The site on this target, a VOC family protein from Pectobacterium, posed a mixed chemical problem. Its β-strands presented charged side chains, many of them lysines, next to hydrophobic ones, while neighbouring loops exposed backbone groups. A binder had to accommodate all three across one surface.

Target sequence: MNSPATQGVHHIGLVVSALEESSYFFTSLLGWKEVKRKEDYPAIFVSDGTVMLTLWQVQTSEPVPFDRKNNVGLHHLAIKIDNKAVLFKLFEKLSAHNINIEFAPSLINDGPAMHMMCYEPSGIRIEFYWSGQ

The starting binder was a nanobody of 121 residues, numbered here sequentially rather than by an antibody scheme.

Starting sequence: QVQLVETGGGSVQAGDSLTLSCAASERISSINLLGWYRQVPGKEREPVAALYLYTDSTNYADSVEGRFTISRDNAKNTMYLRMSSLKPEDTAVYYCAALKEVREDSFEWYWGQGTQVTVSS

Here is the predicted structure of the unmutated complex.
């Protein structure tokens, strides 16, 4: 087989505890747009034109929190950033909106790539990654 | 199955305007996202502009904002990209694409064949 059997990630489904707030993070703060909404689940699907995330409201009033160290599942989600200036502008915007920042934009090893890490309103760990190009 | 056909590409001088068209084989009102993407040889395909039909809103890449305008004509099942103040850096193959819900919660991407835009300095 001369090429992979797959062509990348089609979409990612996330269970969220604060659906509207998590949607706001992607839409209002990251500039993504709502693609579809399900009233019955409820769920909100969002996209930046390259990838789609499907956000599904957790079905219990006592959800188990995101915990990358104790729960098998997602450790973090890394989202590509096209340039350095956008990474820093996003950091300023997220900080101003009281998003929980784990660390500010910093070099990966000796660079030039840079990243930052935060938690979206439902507590899922999100990385923003600029490859240095 | 959505078929997309781009037209309107060509060679122009820096500062010129050009309008790309994307004809769809289905009603575009049934499509969740319509977008323009471009690819320079040796680089990844990148988003340029997108129309989100659920919210009737648009996104633009930073590099084209203020210069490019995405629009649609539902009656003609056609999406457009009006490109003004073109730069040599806009030289690329431009693709139109659609994201459509084909079954409940099941989405598929459809791509056109691409049209070349070349901007000379």
């Amino acid at each position: 087989m001369n090429s992979p059997a797959t062509q990348g990630v089609h979409h990612i489904g996330l269970v969220v505890s604060a659906l509207e707030e998590s949607s706001y993070f992607f839409t209002s703060l990251l500039g993504w747009k709502e693609v579809k909404r399900k009233e019955d689940y409820p769920a909100i699907f969002v996209s930046d034109g390259t990838v789609m995330l499907t956000l599904w409201q957790v079905q219990t009033s006592e959800p188990v929190p995101f915990d990358r160290k104790n729960n098998v599942g997602l450790h973090h989600l890394a989202i590509k950033i096209d340039n350095k200036a956008v990474l820093f502008k996003l950091f300023e915007k997220l900080s101003a909106h009281n998003i929980n920042i784990e660390f500010a934009p910093s070099l990966i090893n000796d660079g030039p790539a840079m990243h930052m890490m935060c938690y979206e309103p439902s507590g899922i760990r999100i990385e923003f990654y600029w490859s240095g190009q | 199955q959505v078929q997309l056909v781009e037209t309107g590409g060509g060679s122009v001088q820096a500062g010129d305007s050009l309008t790309l068209s994307c004809a769809a084989s289905e009603r575009i009102s049934s499509i969740n996202l319509l977008g323009w993407y471009r690819q320079v040889p040796g680089k990844e395909r990148e988003p340029v502009a997108a129309l989100y039909l659920y919210t009737d809103s648009t996104n633009y890449a930073d590099s084209v904002e203020g210069r490019f305008t995405i629009s649609r004509d539902n009656a003609k099942n056609t999406m457009y990209l009006r490109m003004s103040s073109l730069k040599p850096e806009d030289t690329a193959v431009y693709y139109c694409a659609a994201l459509k819900e084909v079954r409940e919660d099941s989405f598929e991407w459809y791509w056109g064949q691409g049209t070349q835009v070349t901007v000379s300095s």

All structures and binding effects below were computed, and none was measured. Each candidate carried one mutation in the binder and was compared with the current lead, the best design up to that point.

## Leu33 in CDR1

Changing Leu33 to Ile was predicted to improve binding. Leucine had only grazed the target's Ser47 and Gly49, whereas isoleucine packed against its Val35. Branching nearer the backbone probably placed hydrophobic bulk where that valine could meet it. Although the binder's Trp109 lost contact with target Gly49, this candidate became the current lead.

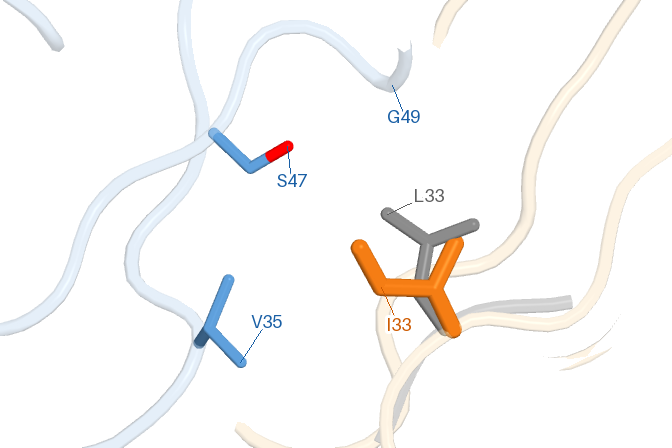
Leu33 to Ile near target Val35, Ser47 and Gly49, with the old side chain gray, the new one orange and target residues blue, as in all close-ups. Here and below, any dashes link polar atoms that lie close in one sampled model; the text counts only contacts that most of the models share.

## Phe107 in CDR3

With Phe107 to Asp, the candidate ranked far worse. The phenylalanine had rested against the target's Lys36, Phe45 and Met52, while its backbone hydrogen-bonded to target His10. The variant could not be placed reliably on the target, plausibly because a small carboxylate could neither fill this largely nonpolar patch nor shed its water cheaply.

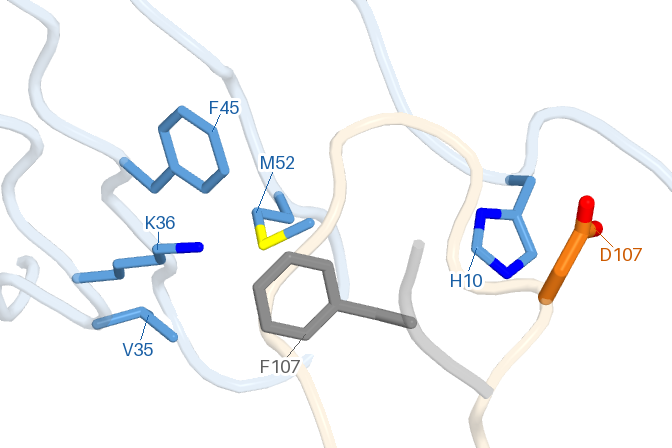
Phe107 to Asp, overlaid on the earlier design's pose, with target His10, Val35, Lys36, Phe45 and Met52.

## Tyr52 in CDR2

Tyr52 to Asp was expected to reduce affinity greatly. Tyrosine had packed against the target's Lys33 and Ser47 and hydrogen-bonded to the backbone of its Asp48 and Gly49. No dependable binding arrangement emerged for aspartate, which was probably too short to do both jobs.

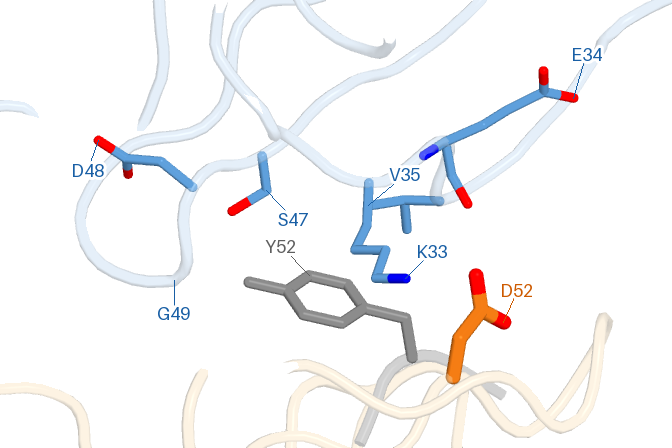
Tyr52 to Asp, with target Lys33, Glu34, Val35, Ser47, Asp48 and Gly49.

## Tyr54 in CDR2

Tyr54 to Phe left predicted binding about the same. Both rings lay along the target strand from Glu34 to Arg37, suggesting that the hydroxyl added little. The binder's Trp109 regained its contact with target Gly49, without evident benefit, and the current lead kept tyrosine.

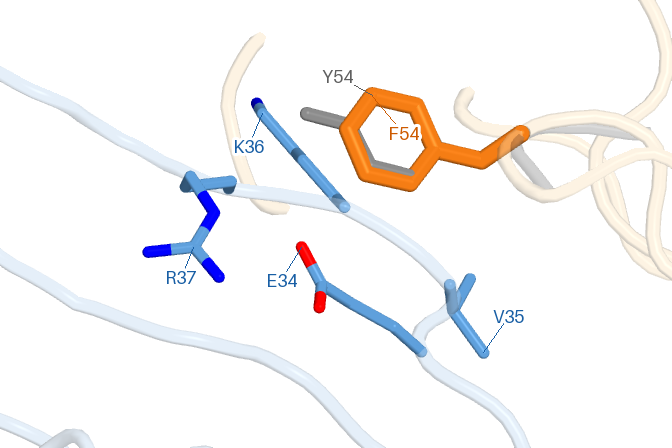
Tyr54 to Phe beside target Glu34, Val35, Lys36 and Arg37.

## Asn59 in CDR2

The candidate with Asn59 to Gln came out behind in the prediction. Both amides hydrogen-bonded to the backbone of target Gly31 and packed against target Lys33. However, the binder's Tyr52 lost its contacts with target Ser47 and Asp48, and its Ser57 no longer touched Lys33. The extra methylene may have kept its own partners at its neighbours' expense.

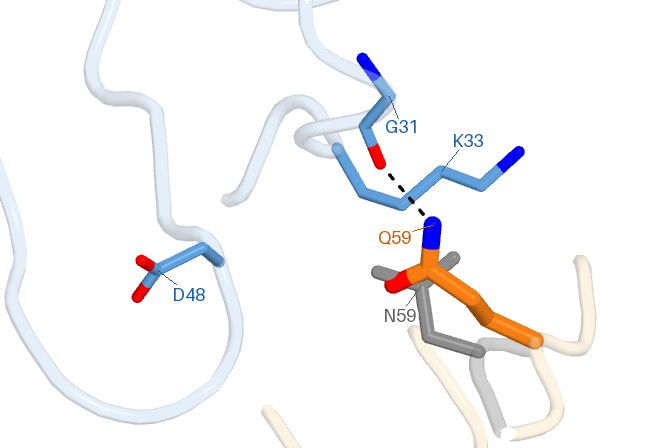
Asn59 to Gln, with target Gly31, Lys33 and Asp48.

## Asn32 in CDR1

Asn32 to Tyr ranked level with the current lead. Asparagine had touched the target's Val35, and the larger ring reached Lys36 as well. Meanwhile, the binder's Tyr52 gained contact with Val35 but lost target Ser47 and Asp48. Gains and losses may have cancelled, and the mutation was not retained.

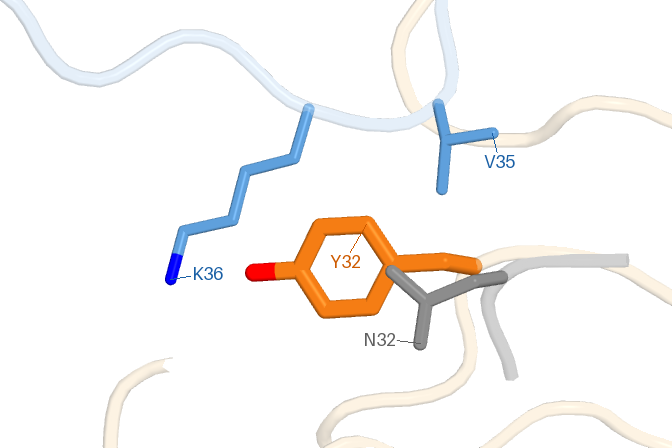
Asn32 to Tyr next to target Val35 and Lys36.

## Glu104 in CDR3

Glu104 to Asp was expected to give a weaker binder. Either acid formed a salt bridge with the target's Lys38, and the binder's Trp109 even recovered its contact with target Gly49. The contacts therefore did not explain the decline, though the shorter side chain may have made a less favorable ion pair.

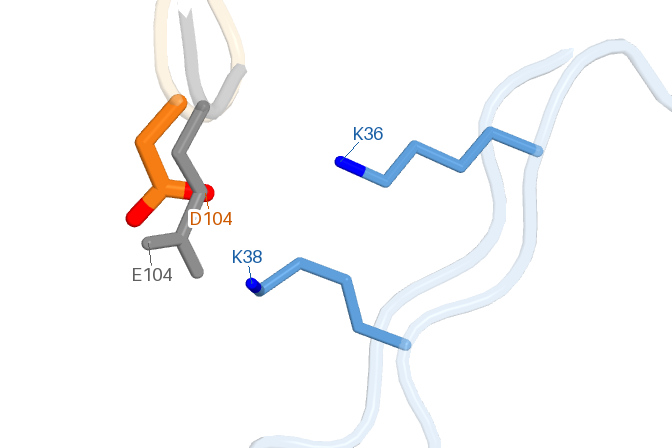
Glu104 to Asp near target Lys36 and Lys38.

## Leu99 in CDR3

Leu99 to Phe was expected to enhance affinity. Leucine had scarcely reached the target's Met52, but phenylalanine packed against it. Aromatic rings sit well against methionine's polarizable sulfur, and the larger side chain probably closed a gap. Phe99 joined Ile33 in the current lead.

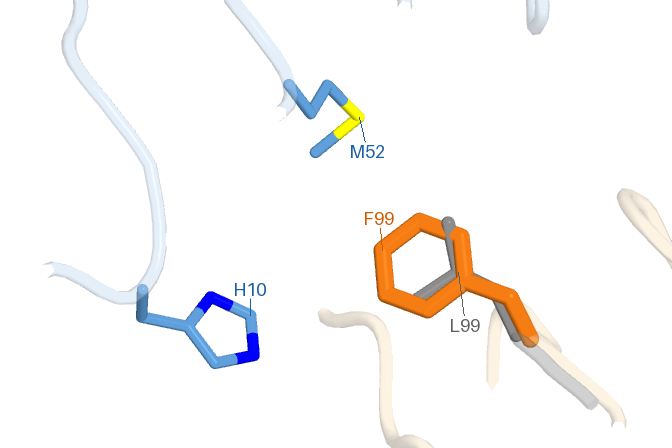
Leu99 to Phe, with target His10 and Met52.

## Ile33 in CDR1

After the mutation of Ile33 to Asn, the nanobody was predicted to bind far worse. Isoleucine had packed against target Val35, while the asparagine variant yielded no trustworthy complex. Taken with the earlier leucine, this suggested that the position needed both hydrophobicity and a suitable shape.

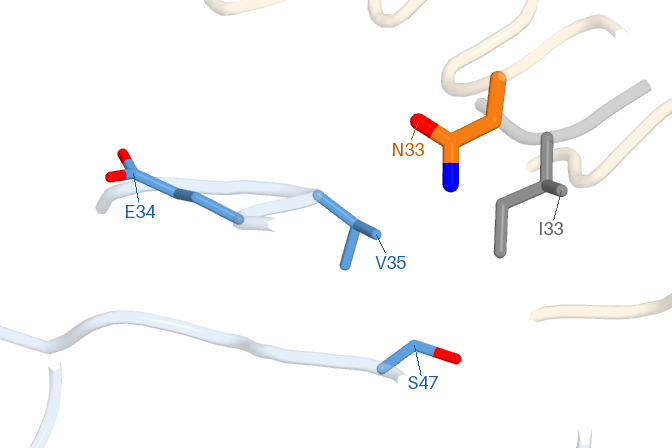
Ile33 to Asn, with target Glu34, Val35 and Ser47.

## Glu101 in CDR3

Glu101 to Asp came out far behind in the prediction. Glutamate had both packed against the target's Lys36 and formed a salt bridge with it. Aspartate kept only the salt bridge, and the binder's Thr55 also lost contact with target Glu34. Charge alone was apparently insufficient: glutamate's extra methylene probably helped it lie along the lysine's hydrocarbon stem.

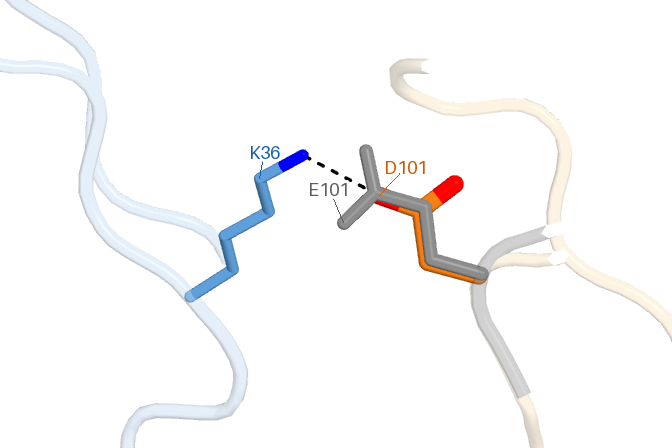
Glu101 to Asp beside target Lys36.

## Tyr52 revisited

Tyr52 to His was expected to produce a much weaker binder. In the current lead, tyrosine packed against target Lys33 and Ser47 and hydrogen-bonded to the Gly49 backbone. With histidine, the predicted placement was unreliable. Its ring was aromatic and capable of hydrogen bonding, but presumably lacked tyrosine's reach.

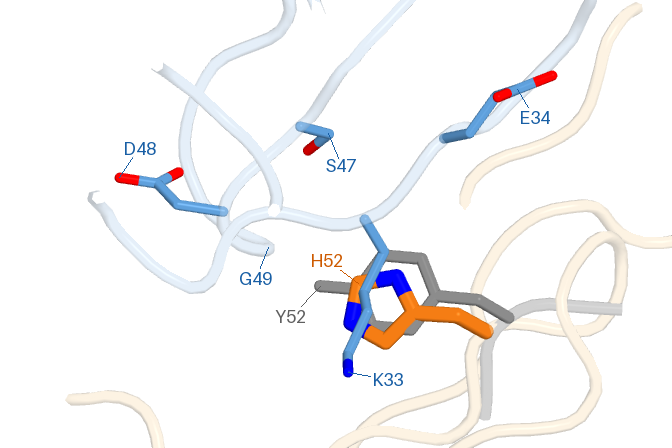
Tyr52 to His, with target Lys33, Glu34, Ser47, Asp48 and Gly49.

## Thr55 in CDR2

The candidate carrying Thr55 to Val ranked better. These similarly shaped residues both packed against the target's Glu34, but with valine the binder's Ser57 gained a hydrogen bond to target Lys33. Exchanging a hydroxyl for a methyl may have eased burial or subtly repositioned the loop. Val55 was carried forward alongside Ile33 and Phe99.

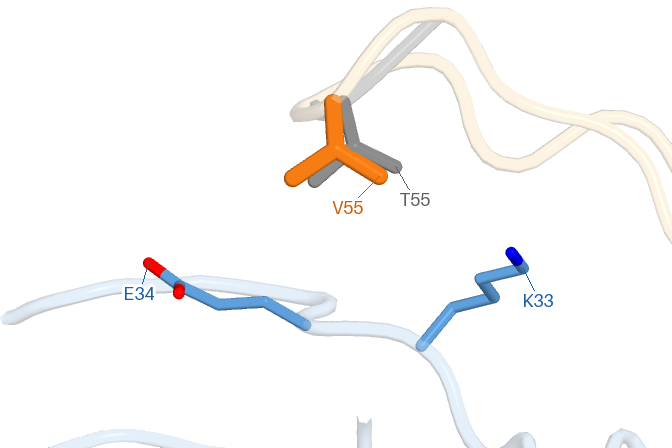
Thr55 to Val near target Lys33 and Glu34.

## Phe99 in CDR3

Phe99 to Lys was predicted to bind much worse. Lysine still packed against target Met52, and the binder's Tyr52 added a contact with target Val35, so lost contacts were not the explanation. A likelier cost was placing a positive charge against a nonpolar residue on an already lysine-rich surface.

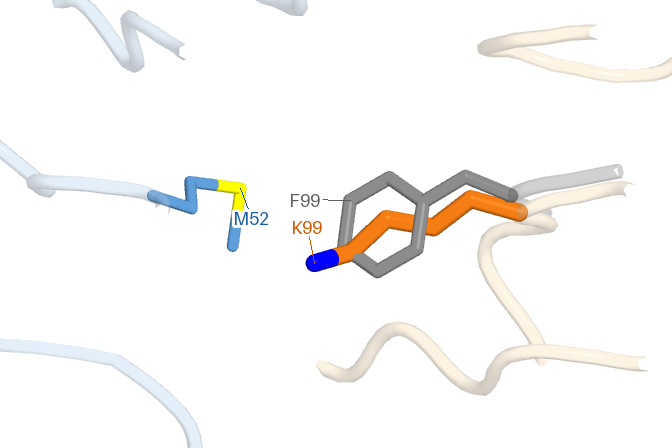
Phe99 to Lys beside target Met52.

## Asp105 in CDR3

Asp105 to Gln was expected to reduce affinity. Aspartate had formed salt bridges with the target's Lys36 and Lys38 and packed against Lys38 and Phe45. Neutral glutamine touched target Trp56 instead. Elsewhere, the binder's Phe99 gained contact with target His10, while its Phe107 lost Lys36. The new packing apparently could not replace an acid serving two lysines.

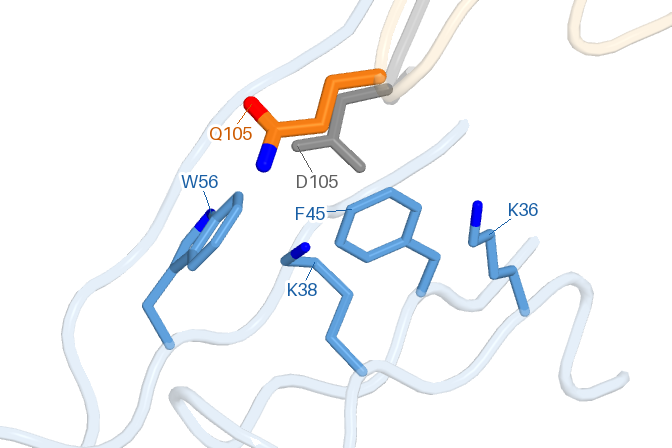
Asp105 to Gln, with target Lys36, Lys38, Phe45 and Trp56.

## Another substitution at Tyr52

Tyr52 to Gly ranked far worse. Glycine had no side chain to replace tyrosine's packing on target Lys33 or its hydrogen bond to the Gly49 backbone, and no credible binding position was found. Like aspartate and histidine, it pointed to a need for tyrosine's full length.

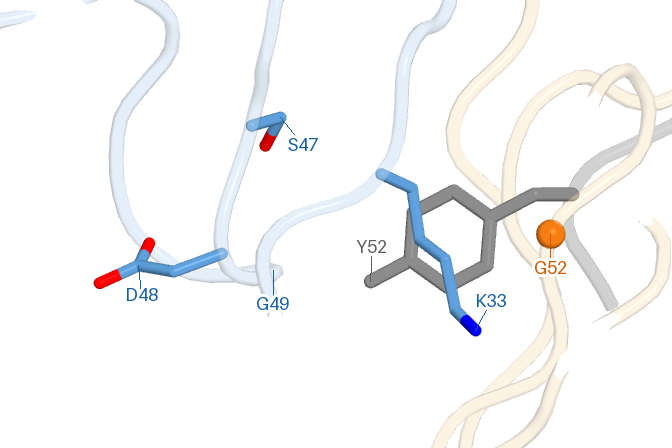
Tyr52 to Gly, with target Lys33, Ser47, Asp48 and Gly49.

## What the target wanted

The best design combined Leu33 to Ile, Thr55 to Val and Leu99 to Phe. It ranked far better than the starting nanobody, and its interface was predicted with confidence.

Final sequence: QVQLVETGGGSVQAGDSLTLSCAASERISSINILGWYRQVPGKEREPVAALYLYVDSTNYADSVEGRFTISRDNAKNTMYLRMSSLKPEDTAVYYCAAFKEVREDSFEWYWGQGTQVTVSS

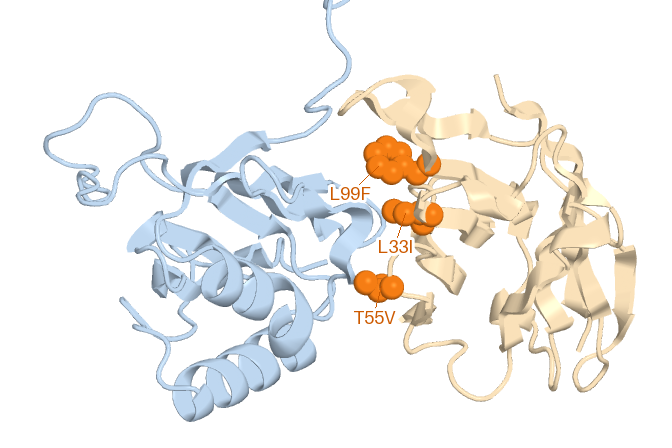
The final complex, with the target pale blue, the binder pale orange and the side chains that differ from the start as orange spheres.

The predictions favored nonpolar side chains over the target's hydrophobic residues: binder Ile33 against Val35, Phe99 against Met52, and Phe107 across Val35, Phe45 and Met52. For the target's Lys36 and Lys38, they favored acids, with glutamate's length at binder positions 101 and 104 and aspartate at 105.

In CDR2, the preference was for Tyr52 spanning target Lys33 and Gly49, a compact Asn59 at target Gly31, and Val55 against target Glu34. Position 54 accepted either aromatic ring tried, and CDR1 position 32 tolerated asparagine or tyrosine. The framework's Tyr37 hydrogen-bonded to target Gly49 and its Glu44 paired with target Lys80, but neither was tested.

The changes to avoid, by these predictions, were polar or charged residues at binder positions 33, 99 and 107, smaller replacements for Tyr52, a longer amide at 59, shortened acids at 101 and 104, and loss of the charge at 105.